# Editing a minibinder against a four-helix bundle

The target, a four-helix bundle protein from Acidobacteriota: MASSYDDLRAWKQAMDLALAIYRNTRGFPKEELYGLTAQLRRAAVSVPSNIAEGKGRSSDKDFVLFLHHARGSLLELQTQLAIPTDLHYLTMPQAAQLLEQAEILAKTLNALINALKNPMAA

The starting minibinder, 66 residues long: MKVKLDKETIDIFREILEEAKETGDFKQGYKELKVFEKYVEKYGNEEDQEIFKEILDEAEELLKKQ

In silico complex, binder last:
């Protein structure tokens, strides 16, 4: 119960980022549908999926495990954004905006993980 | 707060279904749409939810026909 607001924030940020990835990959060449587009979208949807999966678990310990998986997927997404930027499918400002959104989410995930590990600190 | 989702967001959901039809990977398309189901439930109005359910139901039907 205590983490309900913070996990909603993380989940909402993750959903917004996933939608932003879908928006920014709509213009990629059609041949990337099986390549870069699919890879970016798969990584992007994995973040909110792991948050939601962890929230459905019976313990905070399990929730934290899934939050680590979400953070791993987020790092993967951040890494993968370099390729479409180098290929000019994304402009540098577009990539910067997505990376800023990802960094905000990373901070939210870290704060949620810490709160669940140290509940008396609140 | 439930508000009407913007057209681009709804178009993204339709595009997920159409891309699944093009690739033949209905399992992946259905999985992607299921990720957004709670988002639409929480933030979409009744019209948005009906549109999304039609898209999700079509994806599910196509998956079952594979």
């Amino acid at each position: 119960m205590a983490s309900s607001y913070d996990d909603l924030r993380a989940w909402k940020q993750a959903m917004d980022l996933a939608l932003a990835i879908y928006r920014n990959t709509r213009g990629f060449p059609k041949e990337e549908l099986y390549g870069l587009t699919a890879q970016l979208r798969r990584a992007a949807v994995s973040v909110p999926s792991n948050i939601a999966e962890g929230k459905g678990r019976s313990s905070d310990k399990d929730f934290v495990l899934f939050l680590h998986h979400a953070r791993g997927s987020l790092l993967e997404l951040q890494t993968q954004l370099a390729i479409p930027t180098d290929l000019h499918y994304l402009t540098m400002p577009q990539a910067a905006q997505l990376l800023e959104q990802a960094e905000i989410l990373a901070k939210t995930l870290n704060a949620l993980i810490n709160a669940l590990k140290n509940p008396m600190a609140a | 707060m439930k508000v009407k989702l913007d057209k681009e967001t709804i178009d993204i959901f339709r595009e997920i279904l159409e891309e699944a039809k093009e690739t033949g990977d209905f399992k992946q398309g259905y999985k992607e749409l299921k990720v957004f189901e709670k988002y639409v439930e929480k933030y979409g109005n009744e019209e948005d939810q009906e549109i999304f359910k039609e898209i999700l139901d079509e994806a599910e039907e196509l998956l079952k026909k594979q």

The site runs along the target's helices. Its middle is largely hydrophobic, formed by Met15, Ala18, Leu19, Tyr22 and Val45. Target Leu8, Trp11 and Lys12 lie toward one end, Lys30, Leu33 and Tyr34 toward the other, and Arg23, Arg26 and Arg41 add positive charge along the edges. The binder meets this surface with its first and second helices.

All structures and effects on binding described here are computed, and none has been checked by experiment. Each step edits the running best, initially the starting design, and its edits carry forward only if the modelled interface improves.

## Step 1

Problem: What does D11L+I12W do in the binder's first helix?

Solution: The modelled interface deteriorates sharply, and no reliable binding arrangement emerges. Binder Ile12 originally rests against target Tyr22 and Arg23, while Asp11 only grazes target Arg26. Tryptophan may be too bulky here, though the two edits cannot be separated.

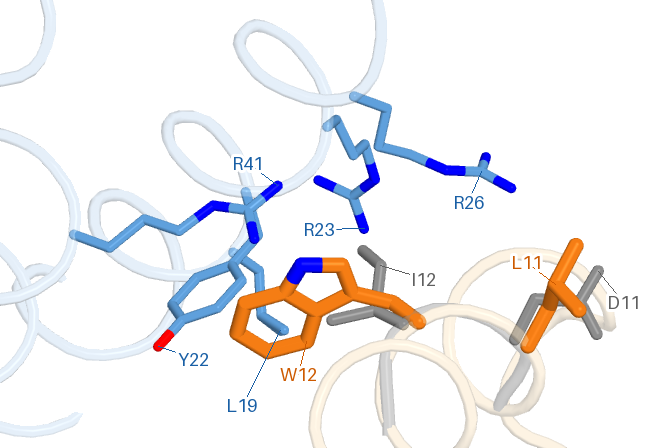
D11L+I12W laid onto the earlier pose near target Tyr22, Arg23 and Arg26, with old side chains gray, new ones orange and target residues blue. Each close-up shows one of several predicted models, with close polar atoms joined by dashes; the text counts only contacts that most of the models share.

## Step 2

Problem: How does the binder fare with F13K+F36M?

Solution: Its modelled interface deteriorates greatly, leaving its placement uncertain. Binder Phe36, on the second helix, originally nestles among target Met15, Ala18, Leu19, Tyr22 and Val45. Flexible methionine may fill that patch poorly, and Lys13 brings charge to a position bordering target Leu19.

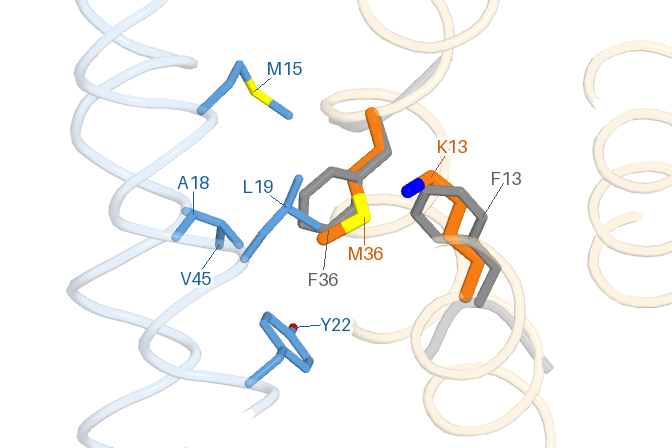
F13K+F36M with target Met15, Ala18, Leu19, Tyr22 and Val45.

## Step 3

Problem: What follows from T23V+Y39H?

Solution: The modelled interface deteriorates. Binder Val23 keeps threonine's contacts with target Leu33 and Tyr34 and adds a backbone hydrogen bond to the latter. Binder His39 still meets target Met15 and Leu19 but loses tyrosine's reach to Trp11 and Lys12, making the smaller ring the likelier cause.

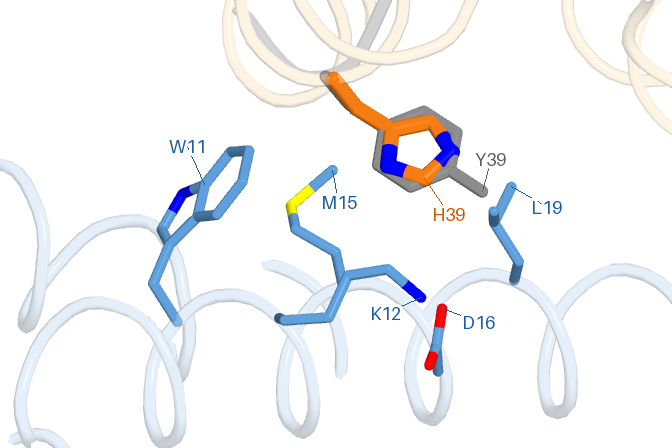
Y39H with target Trp11, Lys12, Met15 and Leu19.

## Step 4

Problem: What happens when D11E+E15D swaps two acidic side chains?

Solution: The modelled interface stays about level, so neither edit is kept. Binder Asp15 preserves the salt bridge to target Arg26, which position 11 still only brushes. Binder Ile12 gains contact with target Leu19 while binder Glu8 loses its bridge to target Arg26, perhaps an even trade.

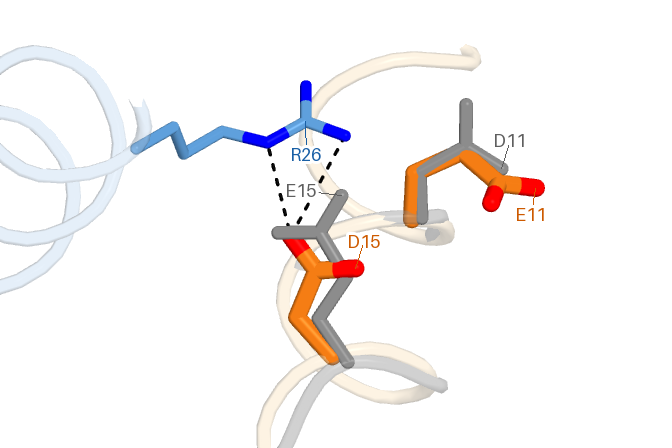
D11E+E15D beside target Arg26.

## Step 5

Problem: Where does E22I+Y39M leave the design?

Solution: The modelled interface deteriorates severely, with no dependable pose. The edits remove binder Glu22, which pairs with target Lys30, and the Tyr39 ring, which lies against target Trp11, Lys12, Met15 and Leu19. Either loss could matter.

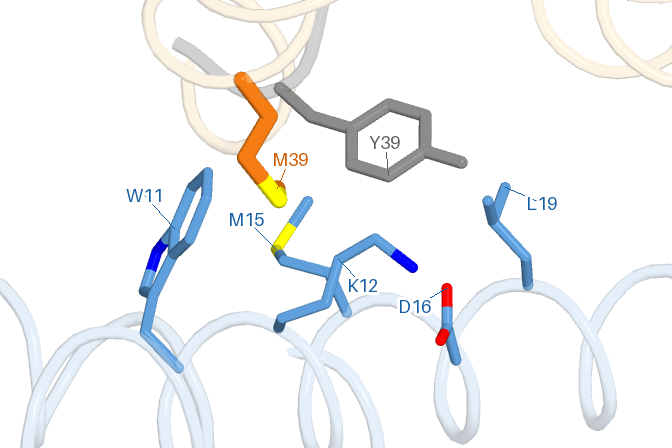
Y39M laid onto the earlier pose near target Trp11, Lys12, Met15 and Leu19.

## Step 6

Problem: What does K42E+Y43N do in the second helix?

Solution: It makes the modelled interface deteriorate. Binder Lys42 originally leans on target Leu8, and Tyr43 on target Trp11 and Lys12. Their shorter, polar replacements only skim this end of the site, probably burying less surface. Binder Glu22 also loses its salt bridge to target Lys30.

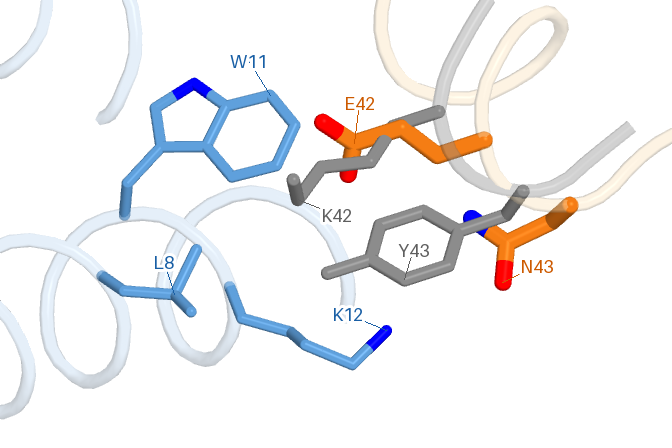
K42E+Y43N with target Leu8, Trp11 and Lys12.

## Step 7

Problem: How does T9Q+F13W compare with the running best?

Solution: The modelled interface deteriorates. Binder Gln9 stays against target Leu19 but lacks threonine's hydrogen bond to target Arg23, and Trp13 finds no lasting partner. Binder Ile12 loses target Arg23 and Phe36 loses target Ala18 and Val45, suggesting that the larger residues disturb nearby packing.

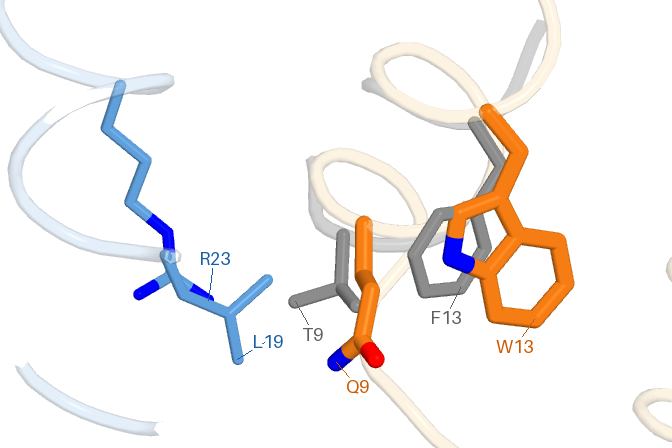
T9Q+F13W near target Leu19 and Arg23.

## Step 8

Problem: What is the effect of E15D+F36I?

Solution: The modelled interface deteriorates sharply. Binder Asp15 keeps the bridge to target Arg26, but Ile36 merely grazes target Met15 where phenylalanine spans the hydrophobic middle. Since E15D is tolerated in step 4, suspicion falls on replacing the broad ring with a short, branched side chain.

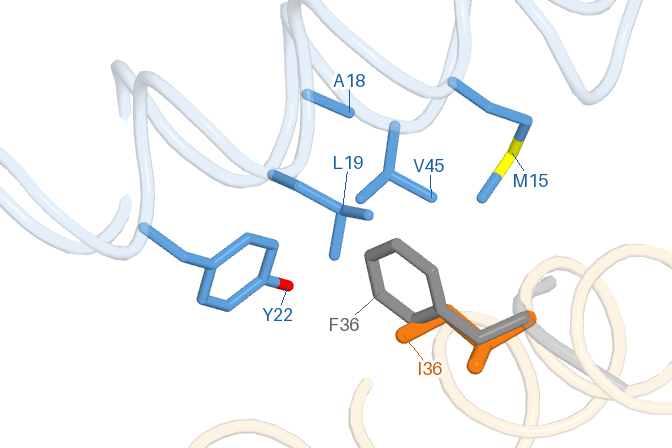
F36I with target Met15, Ala18, Leu19, Tyr22 and Val45.

## Step 9

Problem: How does the design respond to E8Q+F13Y?

Solution: Its modelled interface deteriorates. Binder Glu8 forms salt bridges with target Arg23 and Arg26, whereas neutral Gln8 hardly meets either. Position 13 remains at the fringe of target Leu19, so the lost charge is the more plausible explanation.

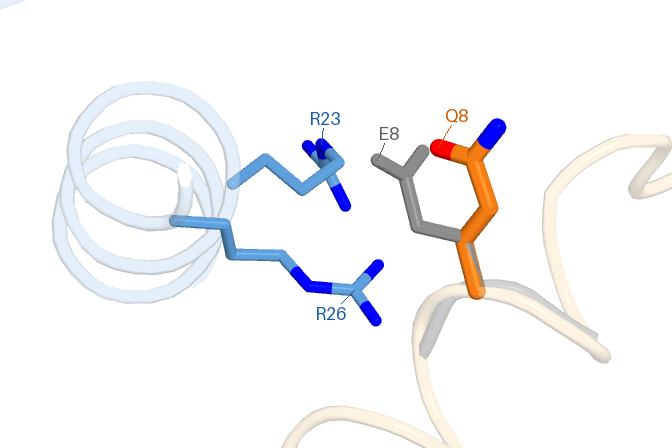
E8Q beside target Arg23 and Arg26.

## Step 10

Problem: What comes of E15Y+V35K?

Solution: The modelled interface deteriorates greatly, and the binder sits differently. Binder Tyr15 trades the salt bridge with target Arg26 for a hydrogen bond and lies against target Leu19 and Tyr22. Binder Lys35 meets target Ser49 instead of Met15 and Val45, perhaps because charge suits that hydrophobic patch poorly.

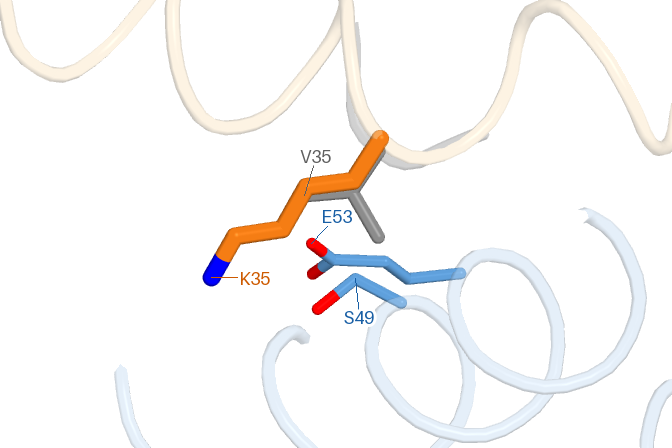
V35K near target Ser49 and Glu53, with the old binder laid onto the new pose.

## Step 11

Problem: What does I16V+A20S do in the first helix?

Solution: The modelled interface improves, and this becomes the running best. Binder Val16 keeps isoleucine's contact with target Tyr22, while position 20 has no steady partner before or after. Elsewhere, binder Ile12 gains target Arg26, Phe13 settles against target Leu19, and Glu22 makes a backbone hydrogen bond to target Tyr34, although Phe36 loses target Ala18. The pair may let the helix seat more favorably.

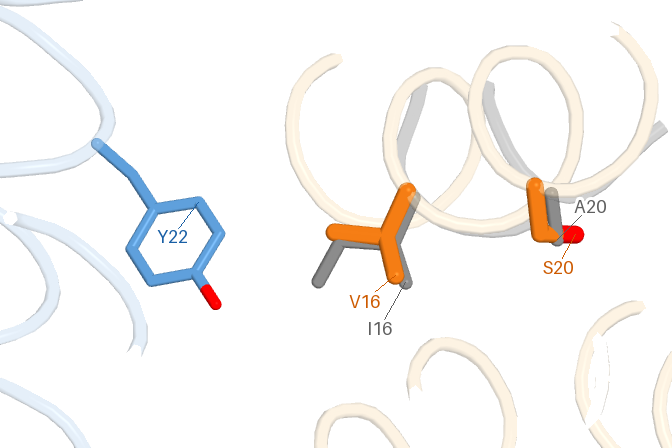
I16V+A20S near target Tyr22.

## Step 12

Problem: How does the running best fare with E8G+K38Y?

Solution: The modelled interface deteriorates severely. Binder Tyr38 rests on target Trp11 as lysine does, but Gly8 gives up the salt bridges to target Arg23 and Arg26, and Ile12 loses target Arg26 too. Beyond removing charge, glycine may loosen the helix.

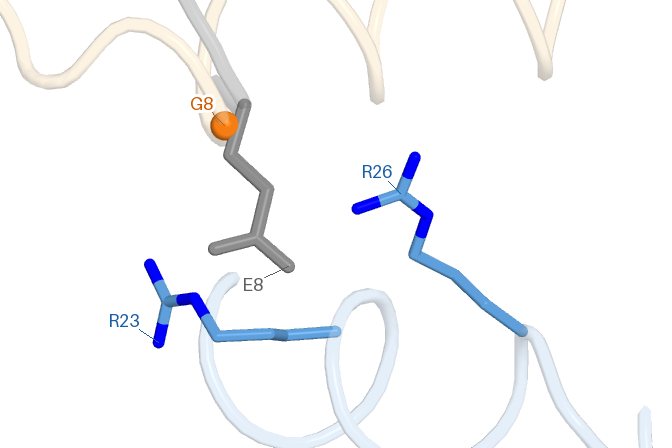
E8G beside target Arg23 and Arg26.

## Step 13

Problem: What happens when T9W+K42Y adds two aromatic side chains?

Solution: The modelled interface deteriorates despite new contacts. Binder Trp9 covers target Leu19 and Arg23, and Tyr42 reaches target Trp11, from positions that contribute little contact in the running best. Binder Tyr43, however, loses target Trp11. The tyrosines may compete, but the contacts do not fully explain the result.

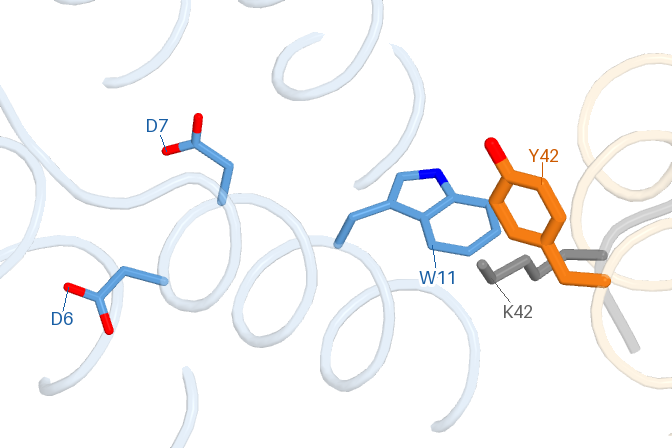
K42Y near target Asp6, Asp7 and Trp11.

## Step 14

Problem: What follows when K38E+K42E reverses two charges?

Solution: The modelled interface is essentially unchanged, and the running best stands. Binder Glu38 lies against target Trp11 as lysine does, and position 42 still lacks a steady partner. Positive charge appears dispensable here, which points toward Y43N as the trouble in step 6.

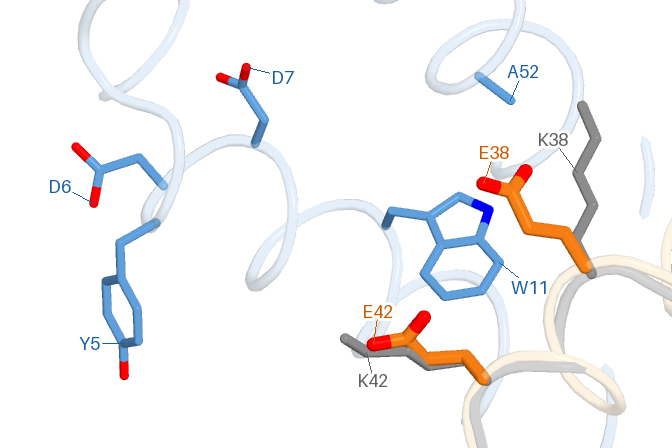
K38E+K42E near target Asp6, Asp7 and Trp11.

## Step 15

Problem: Where does D6T+F13W leave the design?

Solution: The modelled interface deteriorates greatly. Binder position 6, in a loop, makes no lasting target contact either way, while Trp13 loses most of phenylalanine's contact with target Leu19. As in step 7, tryptophan may fit poorly, though this small contact change hardly explains so large a decline.

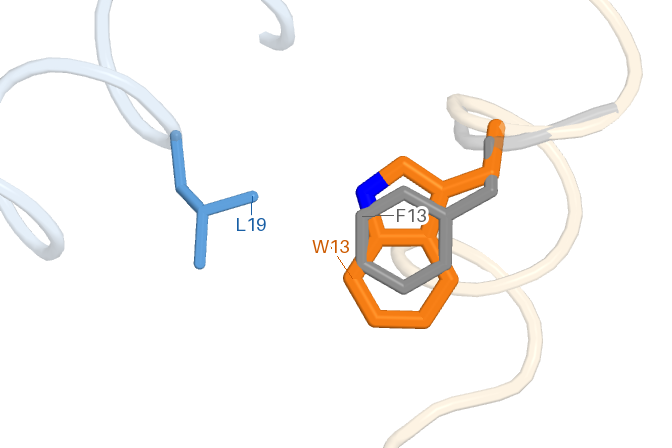
F13W beside target Leu19.

## Step 16

Problem: What is the effect of E19N+G29A?

Solution: The modelled interface improves, and both edits join I16V+A20S in the running best. Binder Asn19 keeps contact with target Leu33 but gives up the salt bridge to target Arg41, while Glu32 gains contact with target Val45. Binder Ala29, like the glycine before it, has no steady target partner. Alanine may stabilize the second helix, but neither edit is tested alone.

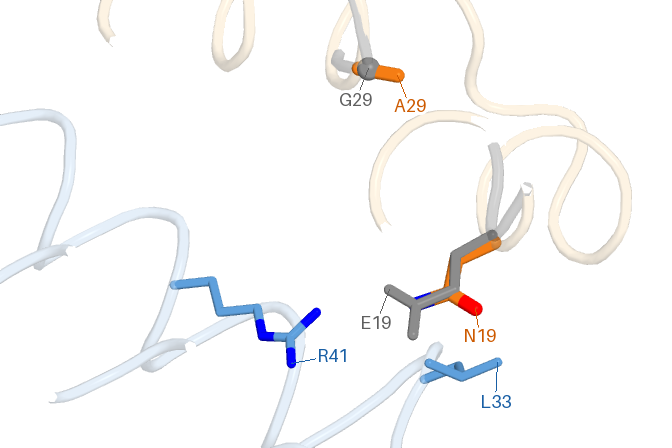
E19N+G29A near target Leu33 and Arg41.

## Step 17

Problem: How does the design respond to E15W+Y39V?

Solution: Its modelled interface deteriorates sharply, and the binder cannot be placed with confidence. The edits remove binder Glu15, which pairs with target Arg26, and the Tyr39 ring over target Met15 and Leu19. Tryptophan cannot form that salt bridge, and valine probably lacks the ring's reach.

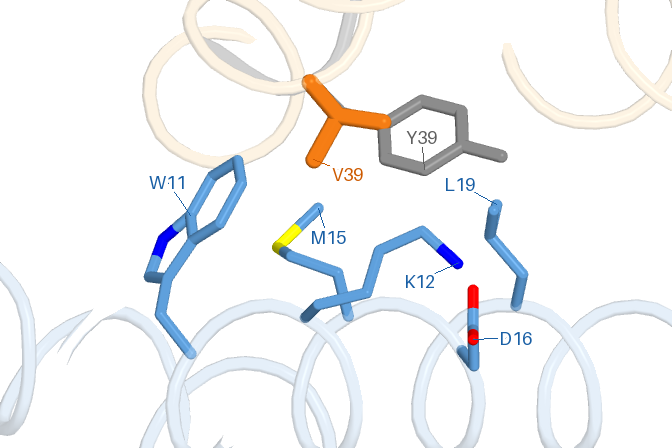
Y39V laid onto the earlier pose near target Trp11, Lys12, Met15 and Leu19.

## Step 18

Problem: What comes of E8N+K38R?

Solution: The modelled interface deteriorates. Binder Arg38 maintains contact with target Trp11, but Asn8 loses glutamate's packing against target Arg23 and its salt bridge to target Arg26. Together with steps 9 and 12, this suggests that position 8 needs negative charge within reach of the arginines.

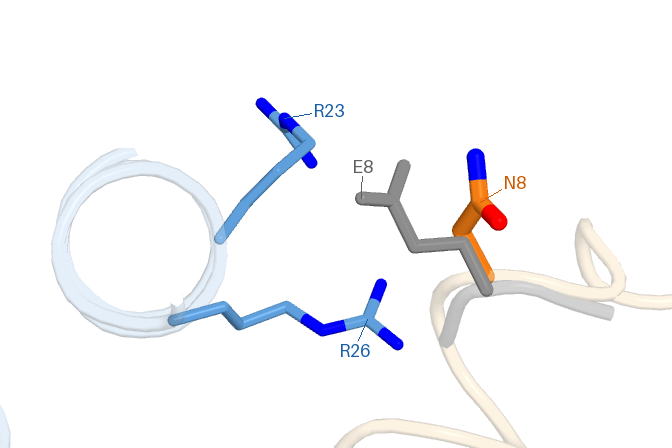
E8N beside target Arg23 and Arg26.

## Step 19

Problem: What does Y39M+Y43L do in the second helix?

Solution: The modelled interface deteriorates severely. Binder Met39 retains contact with target Met15 and Leu19, but Leu43 loses tyrosine's hold on target Trp11 and Lys12. Binder Lys42, which touches target Leu8 in the running best, also lets go. Hydrophobic character alone seems a poor substitute for these rings.

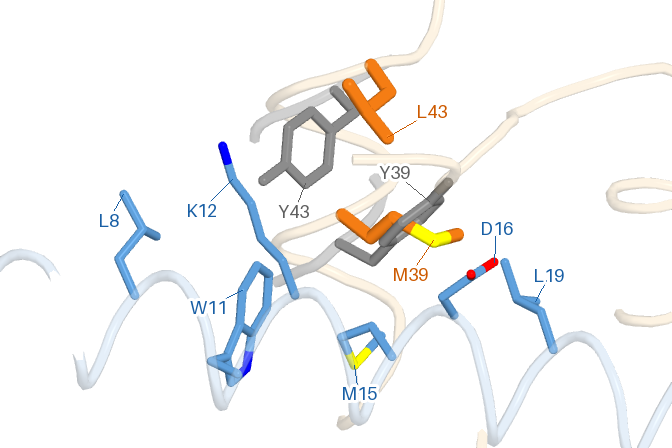
Y39M+Y43L with target Leu8, Trp11, Lys12, Met15 and Leu19.

## The final design

The overall best comes from step 16 and carries I16V+E19N+A20S+G29A. Its modelled interface is greatly improved over the start and is predicted with confidence.

The final sequence: MKVKLDKETIDIFREVLENSKETGDFKQAYKELKVFEKYVEKYGNEEDQEIFKEILDEAEELLKKQ

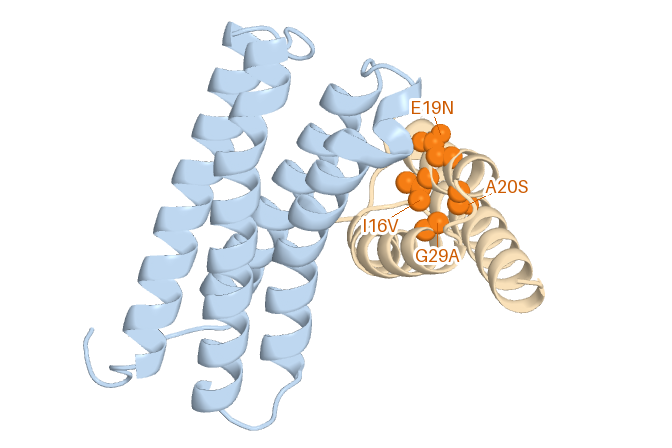
The final complex, with the target pale blue, the binder pale orange and side chains that differ from the start as orange spheres.

## What this target wants from a binder

The predictions favor aromatic residues along the binder's second helix: Phe36 against target Met15, Leu19, Tyr22 and Val45, Tyr39 over target Met15 and Leu19, and Tyr43 against target Trp11 and Lys12. Alongside them, binder Val35 covers target Met15, and Glu32 hydrogen-bonds to target Tyr22. Binder position 38 reaches target Trp11 with every side chain tried.

On the first helix, the predictions favor acids facing the target's arginines, with glutamate at position 8 and either acid at 15. Binder Ile12, Phe13 and Val16 supply hydrophobic packing around target Leu19 and Tyr22, while Asn19, Glu22 and Thr23 meet the target's Leu33 and Tyr34 patch.

Because the edits come in pairs, these individual preferences are inferences. The models disfavor removing the acids at binder positions 8 and 15, replacing the aromatics at 36, 39 and 43 with smaller or aliphatic residues, and placing tryptophan at 9, 12 or 13 or lysine at 35. They favor small changes in side-chain size that leave the aromatic and acidic anchors in place.